The target is a phosphatase of the HAD (haloacid dehalogenase) family from the Parcubacteria group, and the chain used here may be only one domain of it. Enzymes of this family typically use an aspartate to attack the phosphate they remove.

Target sequence: MVKAVLFDMDGLMVESEMLHYQAYKEVLVRLGVALTMEDYFAAWGSDKDMCMRFVEKFHTPISAAELLEQKNTLFRQVYIYKVTPQQGLLDLLRTLKESHYLLAVCSSSQMHEIEIVLKAIGARQFFDQVISAESVENGKPAPDCYLLTAQKLAVEPADCLVLEDAPKGVAAAKAAEMKCFAIPSTGLETADFSKADNIFKNLGEVTIEMINK

The site combines helical stretches (around Glu17 to Tyr21, Met37 to Ala43 and Arg53 to Glu56) with loops (around Trp44 to Lys48, Thr186 to Ala191 and Lys201 to Asn202). It offers a greasy patch that includes Phe41 and Trp44, exposed backbone, and charges of both signs.

The binder is a 93-residue miniprotein whose strands and second helix face this site. Each round mutates the current lead, the best design so far, and a variant replaces it only if it ranks higher. Every structure here is a computer model, and every verdict on binding is read from such models, not from an experiment.

Starting binder sequence: GEEVKERFERIKKIVEDVFKDSPEVKNLKVSYEEDRPNETDVEFESEDAEKVKEKIVEKAKELKKRLKEKIKGVEEVMMVYMLNNFHLKIIYR

Folding the sequences together gives this model.
Amino acid sequence: MVKAVLFDMDGLMVESEMLHYQAYKEVLVRLGVALTMEDYFAAWGSDKDMCMRFVEKFHTPISAAELLEQKNTLFRQVYIYKVTPQQGLLDLLRTLKESHYLLAVCSSSQMHEIEIVLKAIGARQFFDQVISAESVENGKPAPDCYLLTAQKLAVEPADCLVLEDAPKGVAAAKAAEMKCFAIPSTGLETADFSKADNIFKNLGEVTIEMINK
Amino acid sequence: GEEVKERFERIKKIVEDVFKDSPEVKNLKVSYEEDRPNETDVEFESEDAEKVKEKIVEKAKELKKRLKEKIKGVEEVMMVYMLNNFHLKIIYR
């Protein structure tokens, strides 16, 4: 029987793609560049790849690394407070809390950023543990972050369900010998989630019955 | 060159065929940039993105399958949307 539900944060709990676009747009406007959604999507990928593509396309007077640093600084100062919950998140959290599951968040973000996000989306009060896995020895797809989270909850991995949005996270949960549901994030909907125990379109489709199957 | 354009036209035909019976898809545009010959961009609009996202994901999976069968080196079909604007990025080697 599942006793604990472990949430990845980025991509799973929050919708932030528009905010990243707005942060890039604001930084680039300061450099004399009018970024369009079309430009953003054509460059879409990892933040590193996007910044390299923007510098190349627009001939910015700063490096890709400096562009990324400026965007991340602006995001952390302004846009992180504007994140919104993914569809179905708050209803699922209420249901799980009423059913007496232990709840944890595990994110590679810094602790203060995790706390800001959880407060901004109205979710902080649901969680028994908030884990910043920034300093774990081996990042996903290694199981380190989820094993740490189970340890902090004082539960066995076999009693944990992980909710994840990305194939590397699913691999981490399965390497930790945990049950894992996938809710693919933007850009990952066509990726290989075959290792997940179930795949859902959004968090609202997750039920207590499905958790205990 | 000619190989890049010929591959693009084959990809474009497959995209258009996958979406031909999709009334939720408006203003379909298929393009590529000369300096990124291994990427093809598919753009379209939908009036109710949240309501139709599931159908579009299913079409994107169908597209990925057909592209992998018919076009050498296709690796990914990625989808992103904001508001009512959808973007698929087809990546191949």
């Amino acid at each position: 029987m599942v006793k604990a539900v472990l949430f990845d944060m980025d991509g799973l709990m929050v919708e932030s793609e528009m905010l990243h676009y707005q942060a890039y747009k604001e930084v680039l406007v300061r450099l004399g560049v009018a970024l369009t959604m079309e430009d953003y999507f054509a460059a879409w990928g990892s933040d590193k790849d996007m910044c390299m593509r923007f510098v190349e396309k627009f001939h910015t007077p700063i490096s890709a690394a400096e562009l990324l640093e400026q965007k991340n600084t602006l995001f952390r100062q302004v846009y992180i407070y504007k994140v919104t919950p993914q569809q179905g998140l708050l209803d699922l959290l209420r249901t799980l809390k009423e059913s007496h599951y232990l709840l944890a968040v595990c994110s590679s973000s810094q602790m203060h950023e995790i706390e800001i996000v959880l407060k901004a989306i109205g979710a902080r009060q649901f969680f028994d543990q908030v884990i910043s896995a920034e300093s774990v020895e081996n990042g996903k797809p290694a199981p380190d972050c989820y094993l740490l989270t189970a340890q902090k909850l004082a539960v066995e991995p076999a009693d944990c369900l992980v909710l994840e949005d990305a194939p590397k996270g699913v691999a981490a949960a399965k390497a930790a010998e945990m049950k894992c549901f996938a809710i693919p994030s933007t850009g990952l909907e066509t990726a290989d989630f075959s290792k997940a125990d179930n795949i859902f379109k959004n968090l609202g489709e997750v039920t207590i019955e499905m958790i205990n199957k | 060159g000619e190989e890049v354009k010929e591959r693009f036209e084959r990809i474009k035909k497959i995209v258009e065929d996958v979406f031909k019976d999709s009334p939720e898809v408006k203003n379909l545009k298929v393009s590529y940039e000369e300096d990124r010959p291994n990427e093809t961009d598919v753009e379209f609009e939908s009036e109710d993105a949240e309501k139709v996202k599931e159908k579009i994901v299913e079409k994107a999976k169908e597209l990925k399958k057909r592209l992998k069968e018919k076009i050498k080196g296709v690796e990914e079909v990625m989808m992103v949307y904001m508001l009512n604007n959808f973007h698929l990025k087809i990546i191949y080697r």

Q: The first round tries Val80Trp. Val80, on the binder's third strand, packs against the target's Phe41, Trp44 and Thr186. What does a large aromatic side chain do here?

A: It is predicted to impair binding, so the starting design remains the current lead. The model gives no trustworthy placement for Trp80, so its contacts can't be read. Its bulk may be hard to fit without other changes.

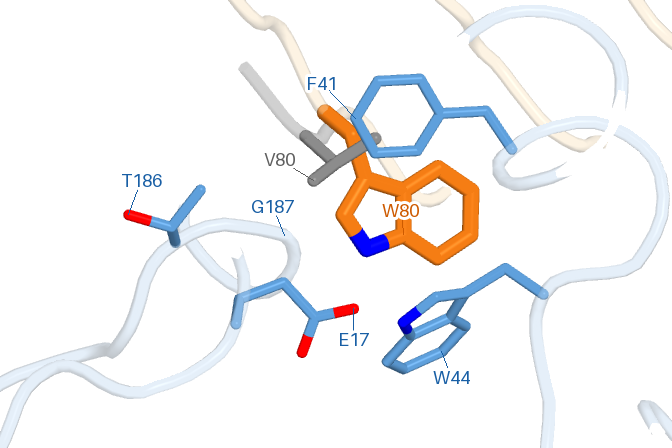
Val80Trp in close-up, with the old side chain in gray, the new one in orange and the target's Glu17, Phe41, Trp44, Thr186 and Gly187 in blue. Each close-up shows one of several predicted models, with close polar atoms joined by dashes; the discussion ignores those that don't recur across predictions.

Q: Next comes Ala60Tyr, on the binder's second helix. Ala60 makes only slight contact with the target's Thr190. How does a much larger residue fare?

A: The variant falls far behind in the prediction, and the lead stays. Again the modelled pose is too uncertain to show what Tyr60 touches. A likely reason is size, since a small residue sits close to the target here and a bulky ring may not fit.

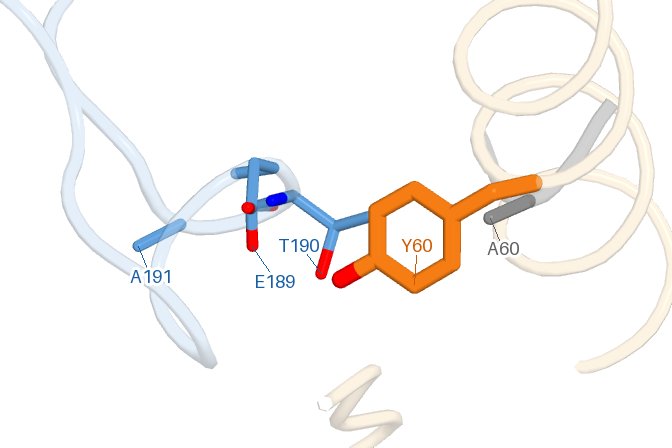
Ala60Tyr, with the variant laid onto the earlier design's pose, near the target's Glu189, Thr190 and Ala191.

Q: This round tests Lys89Val, on the fourth strand. The Lys89 side chain hydrogen-bonds to the backbone of the target's Ala42, though its positive charge also lies near the target's Arg53. Is the lysine worth keeping?

A: By the model, yes: the valine variant is much less likely to bind, and the lead is unchanged. No reliable pose emerges, but valine's side chain cannot hydrogen-bond, so the link to Ala42 is probably lost. That seems to matter more than relief from the nearby like charge.

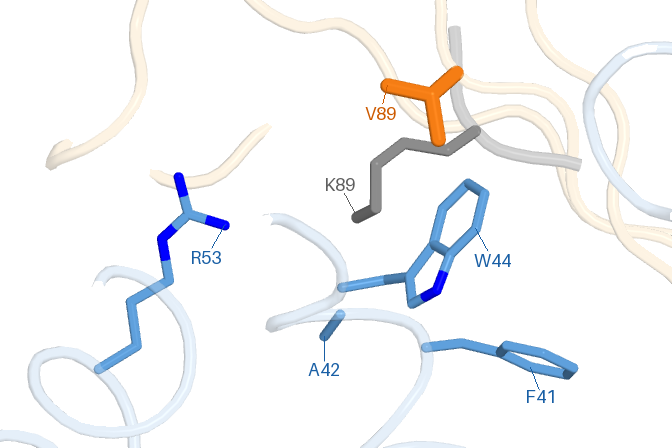
Lys89Val in close-up, with the target's Phe41, Ala42, Trp44 and Arg53.

Q: Val80Trp/His87Tyr puts tryptophan at position 80 again, now with a second mutation on strand four. Val80 packs on the target's Phe41, Trp44 and Thr186, and His87 packs on Phe41. What does the pair do?

A: Predicted binding is about unchanged, so the lead stays. Trp80 keeps Val80's contacts and adds Gly187, while Tyr87 touches Met37 as well as Phe41. Elsewhere, the binder's Glu39 loses its salt bridge with the target's Arg53, which may offset the added aromatic surface.

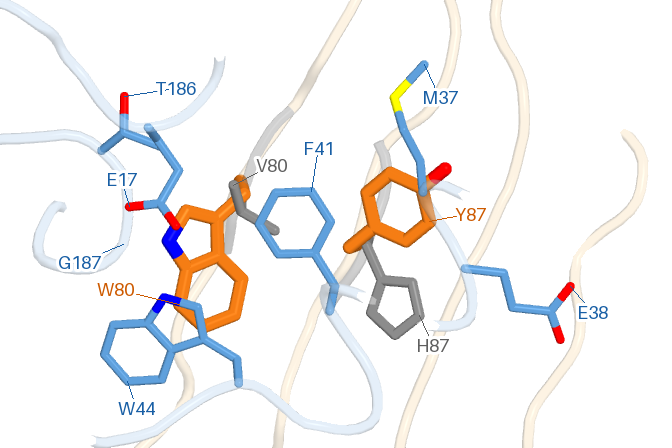
Val80Trp/His87Tyr in close-up, with the target's Glu17, Met37, Glu38, Phe41, Trp44, Thr186 and Gly187.

Q: Now Val80Leu/Ile91Leu. Val80 packs on the target's Phe41, Trp44 and Thr186, while Ile91, on strand four, has no steady contact with the target. Does this modest reshaping help?

A: The double mutant comes out ahead in the prediction and becomes the current lead. Leu80 packs on the same three residues, and Leu91 still has no steady contact. Leucine's slightly larger greasy side chain may fill the space at position 80 better, but the two mutations are not tested apart.

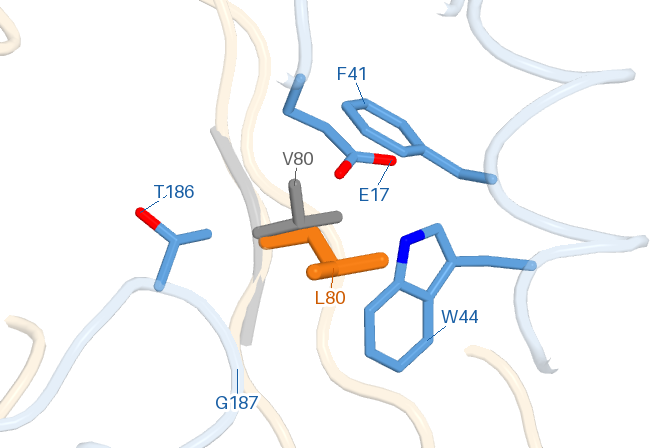
Val80Leu in close-up, with the target's Glu17, Phe41, Trp44, Thr186 and Gly187.

Q: Met82Leu changes the third-strand residue with the widest reach, one that packs on the target's Glu17, Met18, Tyr21, Met37, Tyr40 and Phe41. Can leucine stand in for it?

A: Not according to the model: predicted binding is reduced, and the lead stays. Leu82 touches the same six residues, so the contacts don't explain the drop. Methionine's longer, more flexible side chain may simply fit this pocket better.

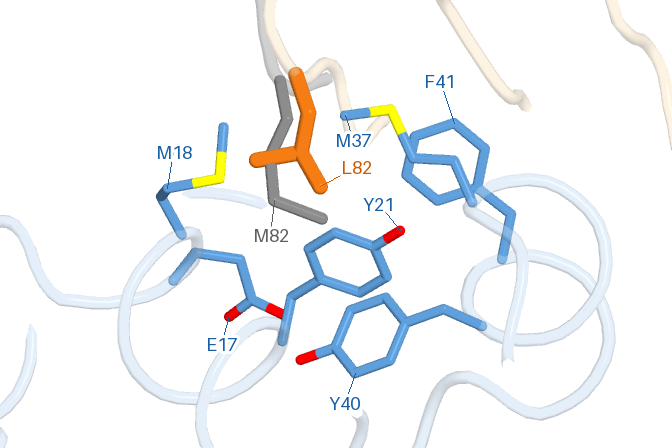
Met82Leu in close-up, with the target's Glu17, Met18, Tyr21, Met37, Tyr40 and Phe41.

Q: Arg36Tyr is a loop mutation. Arg36 packs on the target's Arg53, a residue of the same charge. What happens when an aromatic ring takes its place?

A: The change is predicted to improve binding by a wide margin, and Tyr36 enters the lead. It packs on the target's Lys48 and Arg53. Nearby, the binder's Glu33 gains a salt bridge with Arg53, and Glu39 gains a hydrogen bond to Ser46. Removing a positive charge from beside Arg53 probably helps.

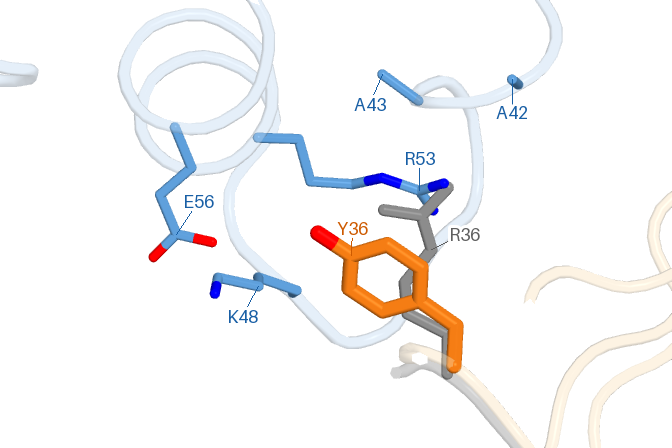
Arg36Tyr in close-up, with the target's Ala42, Ala43, Lys48, Arg53 and Glu56.

Q: Glu39Thr alters the second strand. In the lead, the Glu39 side chain forms a salt bridge with the target's Arg53 and hydrogen-bonds to Ser46 and to the backbone of Asp47. How much rests on it?

A: A great deal, it seems: the mutation is predicted to be strongly deleterious, and the lead keeps Glu39. Thr39 has no steady contact with the target. Threonine is shorter and uncharged, so it cannot replace the salt bridge.

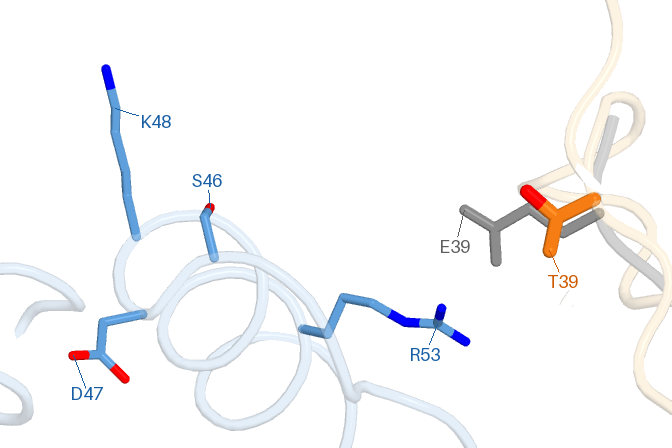
Glu39Thr in close-up, with the target's Ser46, Asp47, Lys48 and Arg53.

Q: Lys53Gln/Leu80Ser touches two regions. Lys53, on helix two, forms a salt bridge with the target's Glu189, and Leu80 now packs on Glu17, Tyr40, Phe41, Trp44 and Thr186. What follows from changing both?

A: The pair falls far behind in the prediction, so neither mutation is carried forward. The modelled pose is not dependable enough to read new contacts. Glutamine has no charge to pair with Glu189, and serine offers little greasy surface; either loss could contribute, and this round can't separate them.

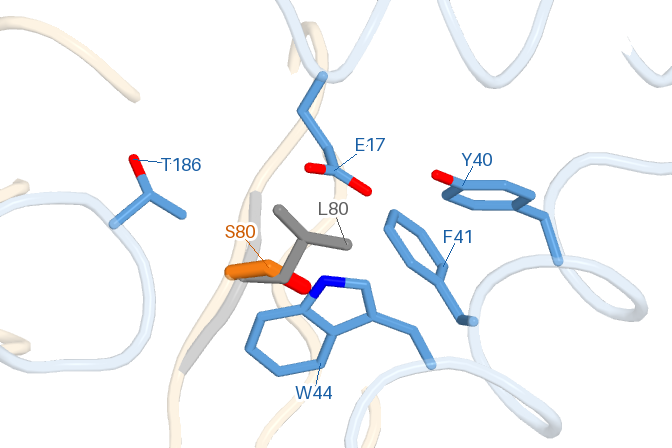
Leu80Ser, with the variant laid onto the earlier design's pose, near the target's Glu17, Tyr40, Phe41, Trp44 and Thr186.

Q: Lys72Pro/Met79Val pairs a loop residue that has no steady target contact with a third-strand residue whose backbone hydrogen-bonds to the backbone of the target's Gly187. Does the pair shift the balance?

A: It is predicted to be roughly neutral, and the lead stays. Val79 keeps the backbone bond to Gly187, and Pro72 still has no steady contact. Because that bond doesn't depend on the side chain, little change is plausible.

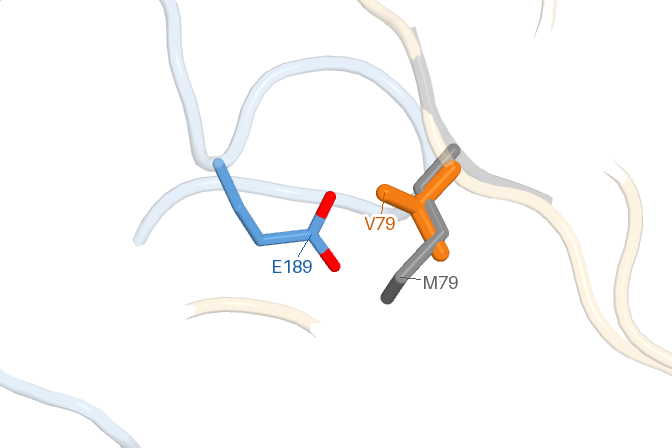
Met79Val in close-up, with the target's Glu189.

Q: Tyr36Glu returns to the loop, where Tyr36 packs on the target's Lys48 and Arg53. Would a negative charge suit these two positive residues?

A: The model says it is less likely to bind than the lead, which keeps Tyr36. Glu36 does form a salt bridge with Lys48 and still packs on Arg53. The new charge pair apparently doesn't make up for the lost aromatic surface.

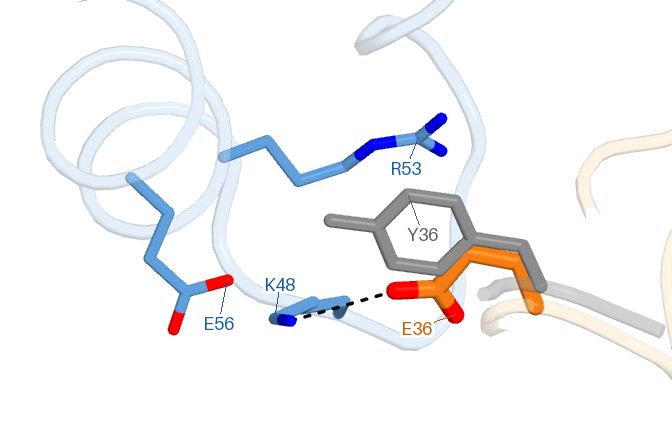
Tyr36Glu in close-up, with the target's Lys48, Arg53 and Glu56.

Q: Tyr36Gln/Met78Ile combines that loop position with one on strand three. Tyr36 packs on the target's Lys48 and Arg53, and Met78 on Trp44, Gly45 and Gly187. How does the pair rank?

A: Predicted binding is sharply reduced, and the lead stays. Gln36 still packs on Lys48 and Arg53, but Ile78 no longer reaches Gly187. Glutamine lacks tyrosine's ring, which may be part of the cost, though the round can't divide the blame.

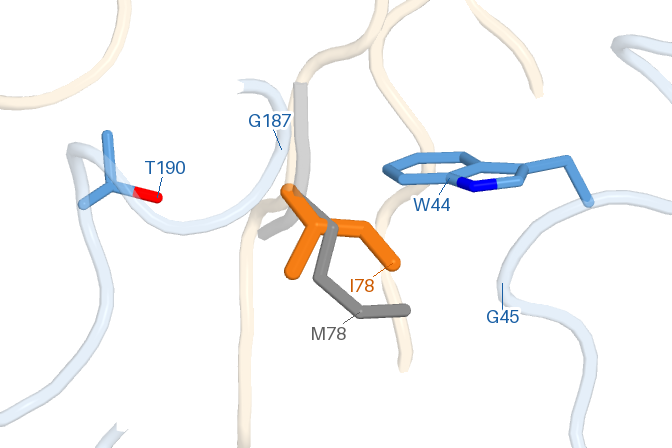
Met78Ile in close-up, with the target's Trp44, Gly45, Gly187 and Thr190.

Q: Met79Arg/Leu91Asn is next. Met79 bonds to the target's Gly187 through its backbone, and Leu91 makes only faint contact with Gly45 and Asp47. What does the model make of an added charge and an added polar group?

A: The variant is predicted to impair binding severely, so the lead is kept. Arg79 retains the backbone bond and gains a salt bridge with the target's Glu189, while Asn91 has no steady contact. Tyr36 also loses its packing on Lys48, and Glu39 its hydrogen bond to the Asp47 backbone. Those losses may outweigh the new salt bridge, but which mutation causes them is unclear.

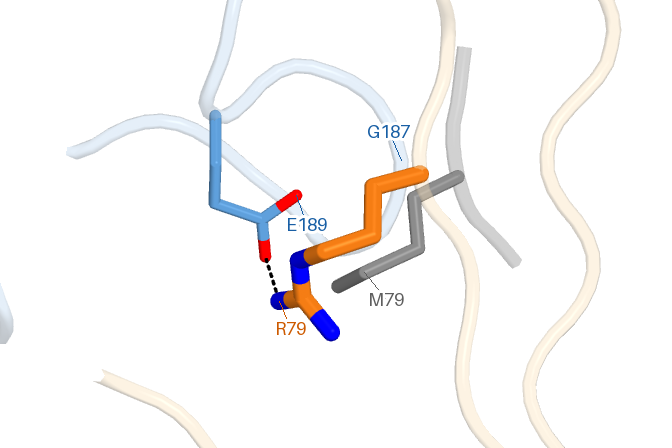
Met79Arg in close-up, with the target's Gly187 and Glu189.

Q: Glu6Lys/Met79Phe changes a first-helix residue with no steady target contact, along with Met79 and its backbone bond to the target's Gly187. Does an aromatic side chain pay off at position 79?

A: This pair comes out behind in the prediction, and the lead stands. Phe79 keeps the backbone bond and packs on the target's Glu189, but the binder's Met78 loses Gly187 and Leu80 loses Tyr40. A greasy ring beside a charged residue is perhaps a poor trade, though Glu6Lys may also play a part.

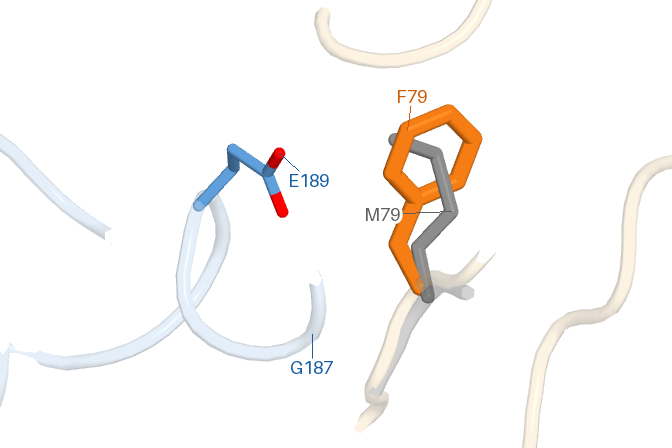
Met79Phe in close-up, with the target's Gly187 and Glu189.

Q: Met82Asn/Leu83Ile changes two neighbors. Met82 packs on the target's Glu17, Met18, Tyr21, Met37, Tyr40 and Phe41, and Leu83 packs on Met18. What if the first turns polar and the second changes shape?

A: The result is predicted to be markedly deleterious, and the lead is unchanged. Asn82 only grazes Met37 and Phe41, Ile83 has no steady contact, and the binder shifts on the target. A short polar side chain probably can't replace methionine's greasy packing, although the two mutations are tested only together.

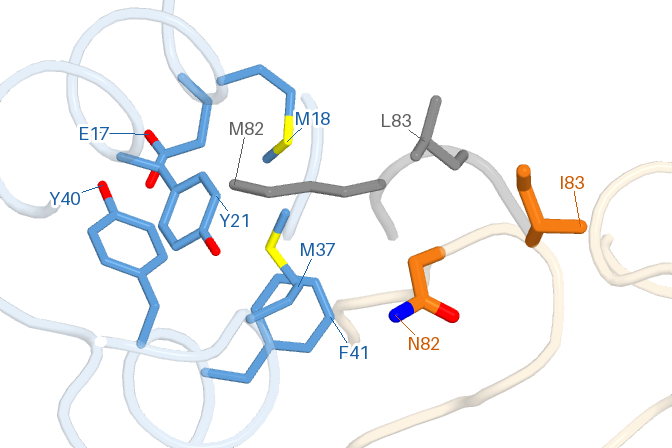
Met82Asn/Leu83Ile in close-up, with the target's Glu17, Met18, Tyr21, Met37, Tyr40 and Phe41.

Q: Ala60Gly/Leu80Ser trims two side chains. Ala60 scarcely meets the target's Thr190, while Leu80 packs on Glu17, Tyr40, Phe41, Trp44 and Thr186. What does the loss of bulk do?

A: By the model, this variant is far less likely to bind, and the lead stays. Gly60 still grazes Thr190, but Ser80 packs only on Phe41 and Trp44. The lost greasy contact at position 80 is the likelier cause, though Ala60Gly can't be cleared.

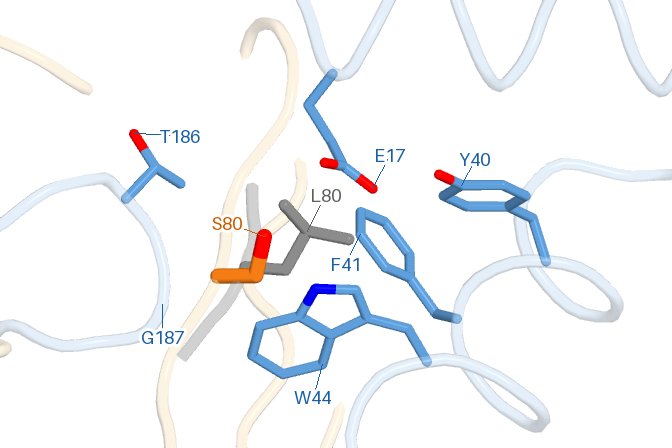
Leu80Ser in close-up, with the target's Glu17, Tyr40, Phe41, Trp44, Thr186 and Gly187.

Q: Met78Lys/His87Asn places two polar residues on neighboring strands. Met78 packs on the target's Trp44, Gly45 and Gly187, and His87 packs on Phe41. How do the replacements compare?

A: Predicted binding is improved, and both mutations join the lead. Lys78 keeps all three of Met78's contacts, and its side chain adds a hydrogen bond to the backbone of Gly45. Asn87 still packs on Phe41, and Tyr36 gains a hydrogen bond to the target's Glu56. The new bond from Lys78 is a plausible source of the gain, but the two mutations arrive together.

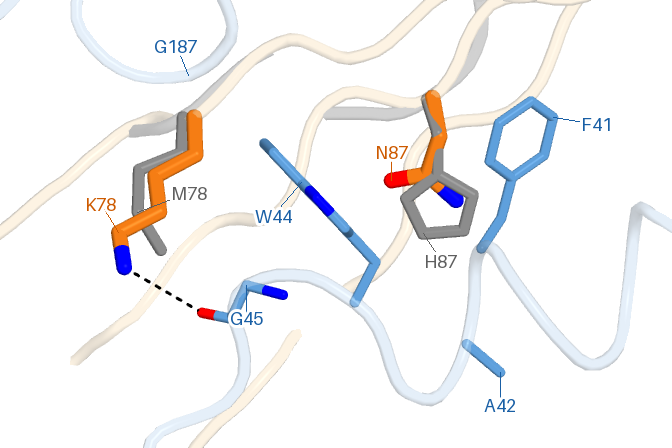
Met78Lys/His87Asn in close-up, with the target's Phe41, Ala42, Trp44, Gly45 and Gly187.

This last lead is the best design overall, and it is predicted to bind far better than the starting one. It carries Arg36Tyr, Met78Lys, Val80Leu, His87Asn and Ile91Leu.

Final binder sequence: GEEVKERFERIKKIVEDVFKDSPEVKNLKVSYEEDYPNETDVEFESEDAEKVKEKIVEKAKELKKRLKEKIKGVEEVKMLYMLNNFNLKILYR

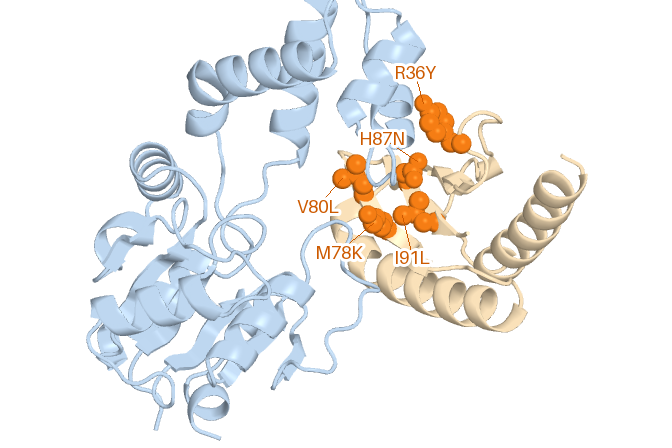
The whole final complex, with the target in pale blue, the binder in pale orange and the side chains that differ from the start as orange spheres.

What, then, does this target want from a binder? The predictions favor a greasy center on the third strand. Position 82 does best with methionine: leucine is weaker even with the same contacts, and asparagine fares badly in a joint change. Position 80 favors leucine, within a pair; tryptophan brings no gain, and both rounds with serine go badly.

Around that center, specific polar contacts matter. Position 39 needs glutamate's negative charge for Arg53, together with its hydrogen bonds at Ser46 and Asp47. Position 89 needs a side chain that can hydrogen-bond to the target's backbone, as lysine does. Position 36 favors tyrosine over arginine and glutamate, and glutamine also does poorly, though in a pair. Lysine at 78 looks promising beside Gly45, with the credit shared with asparagine at 87.

Position 79 contributes mainly through its backbone bond to Gly187. Valine there is tolerated, while arginine and phenylalanine appear only in pairs that fall behind. Position 60 should stay small: tyrosine is strongly disfavored.

What to avoid is bulk where the fit is close, polar side chains in the greasy center, and the loss of Glu39 or Lys89. A new salt bridge is no guarantee either: those gained by Glu36 and Arg79 both come in variants predicted to bind less well.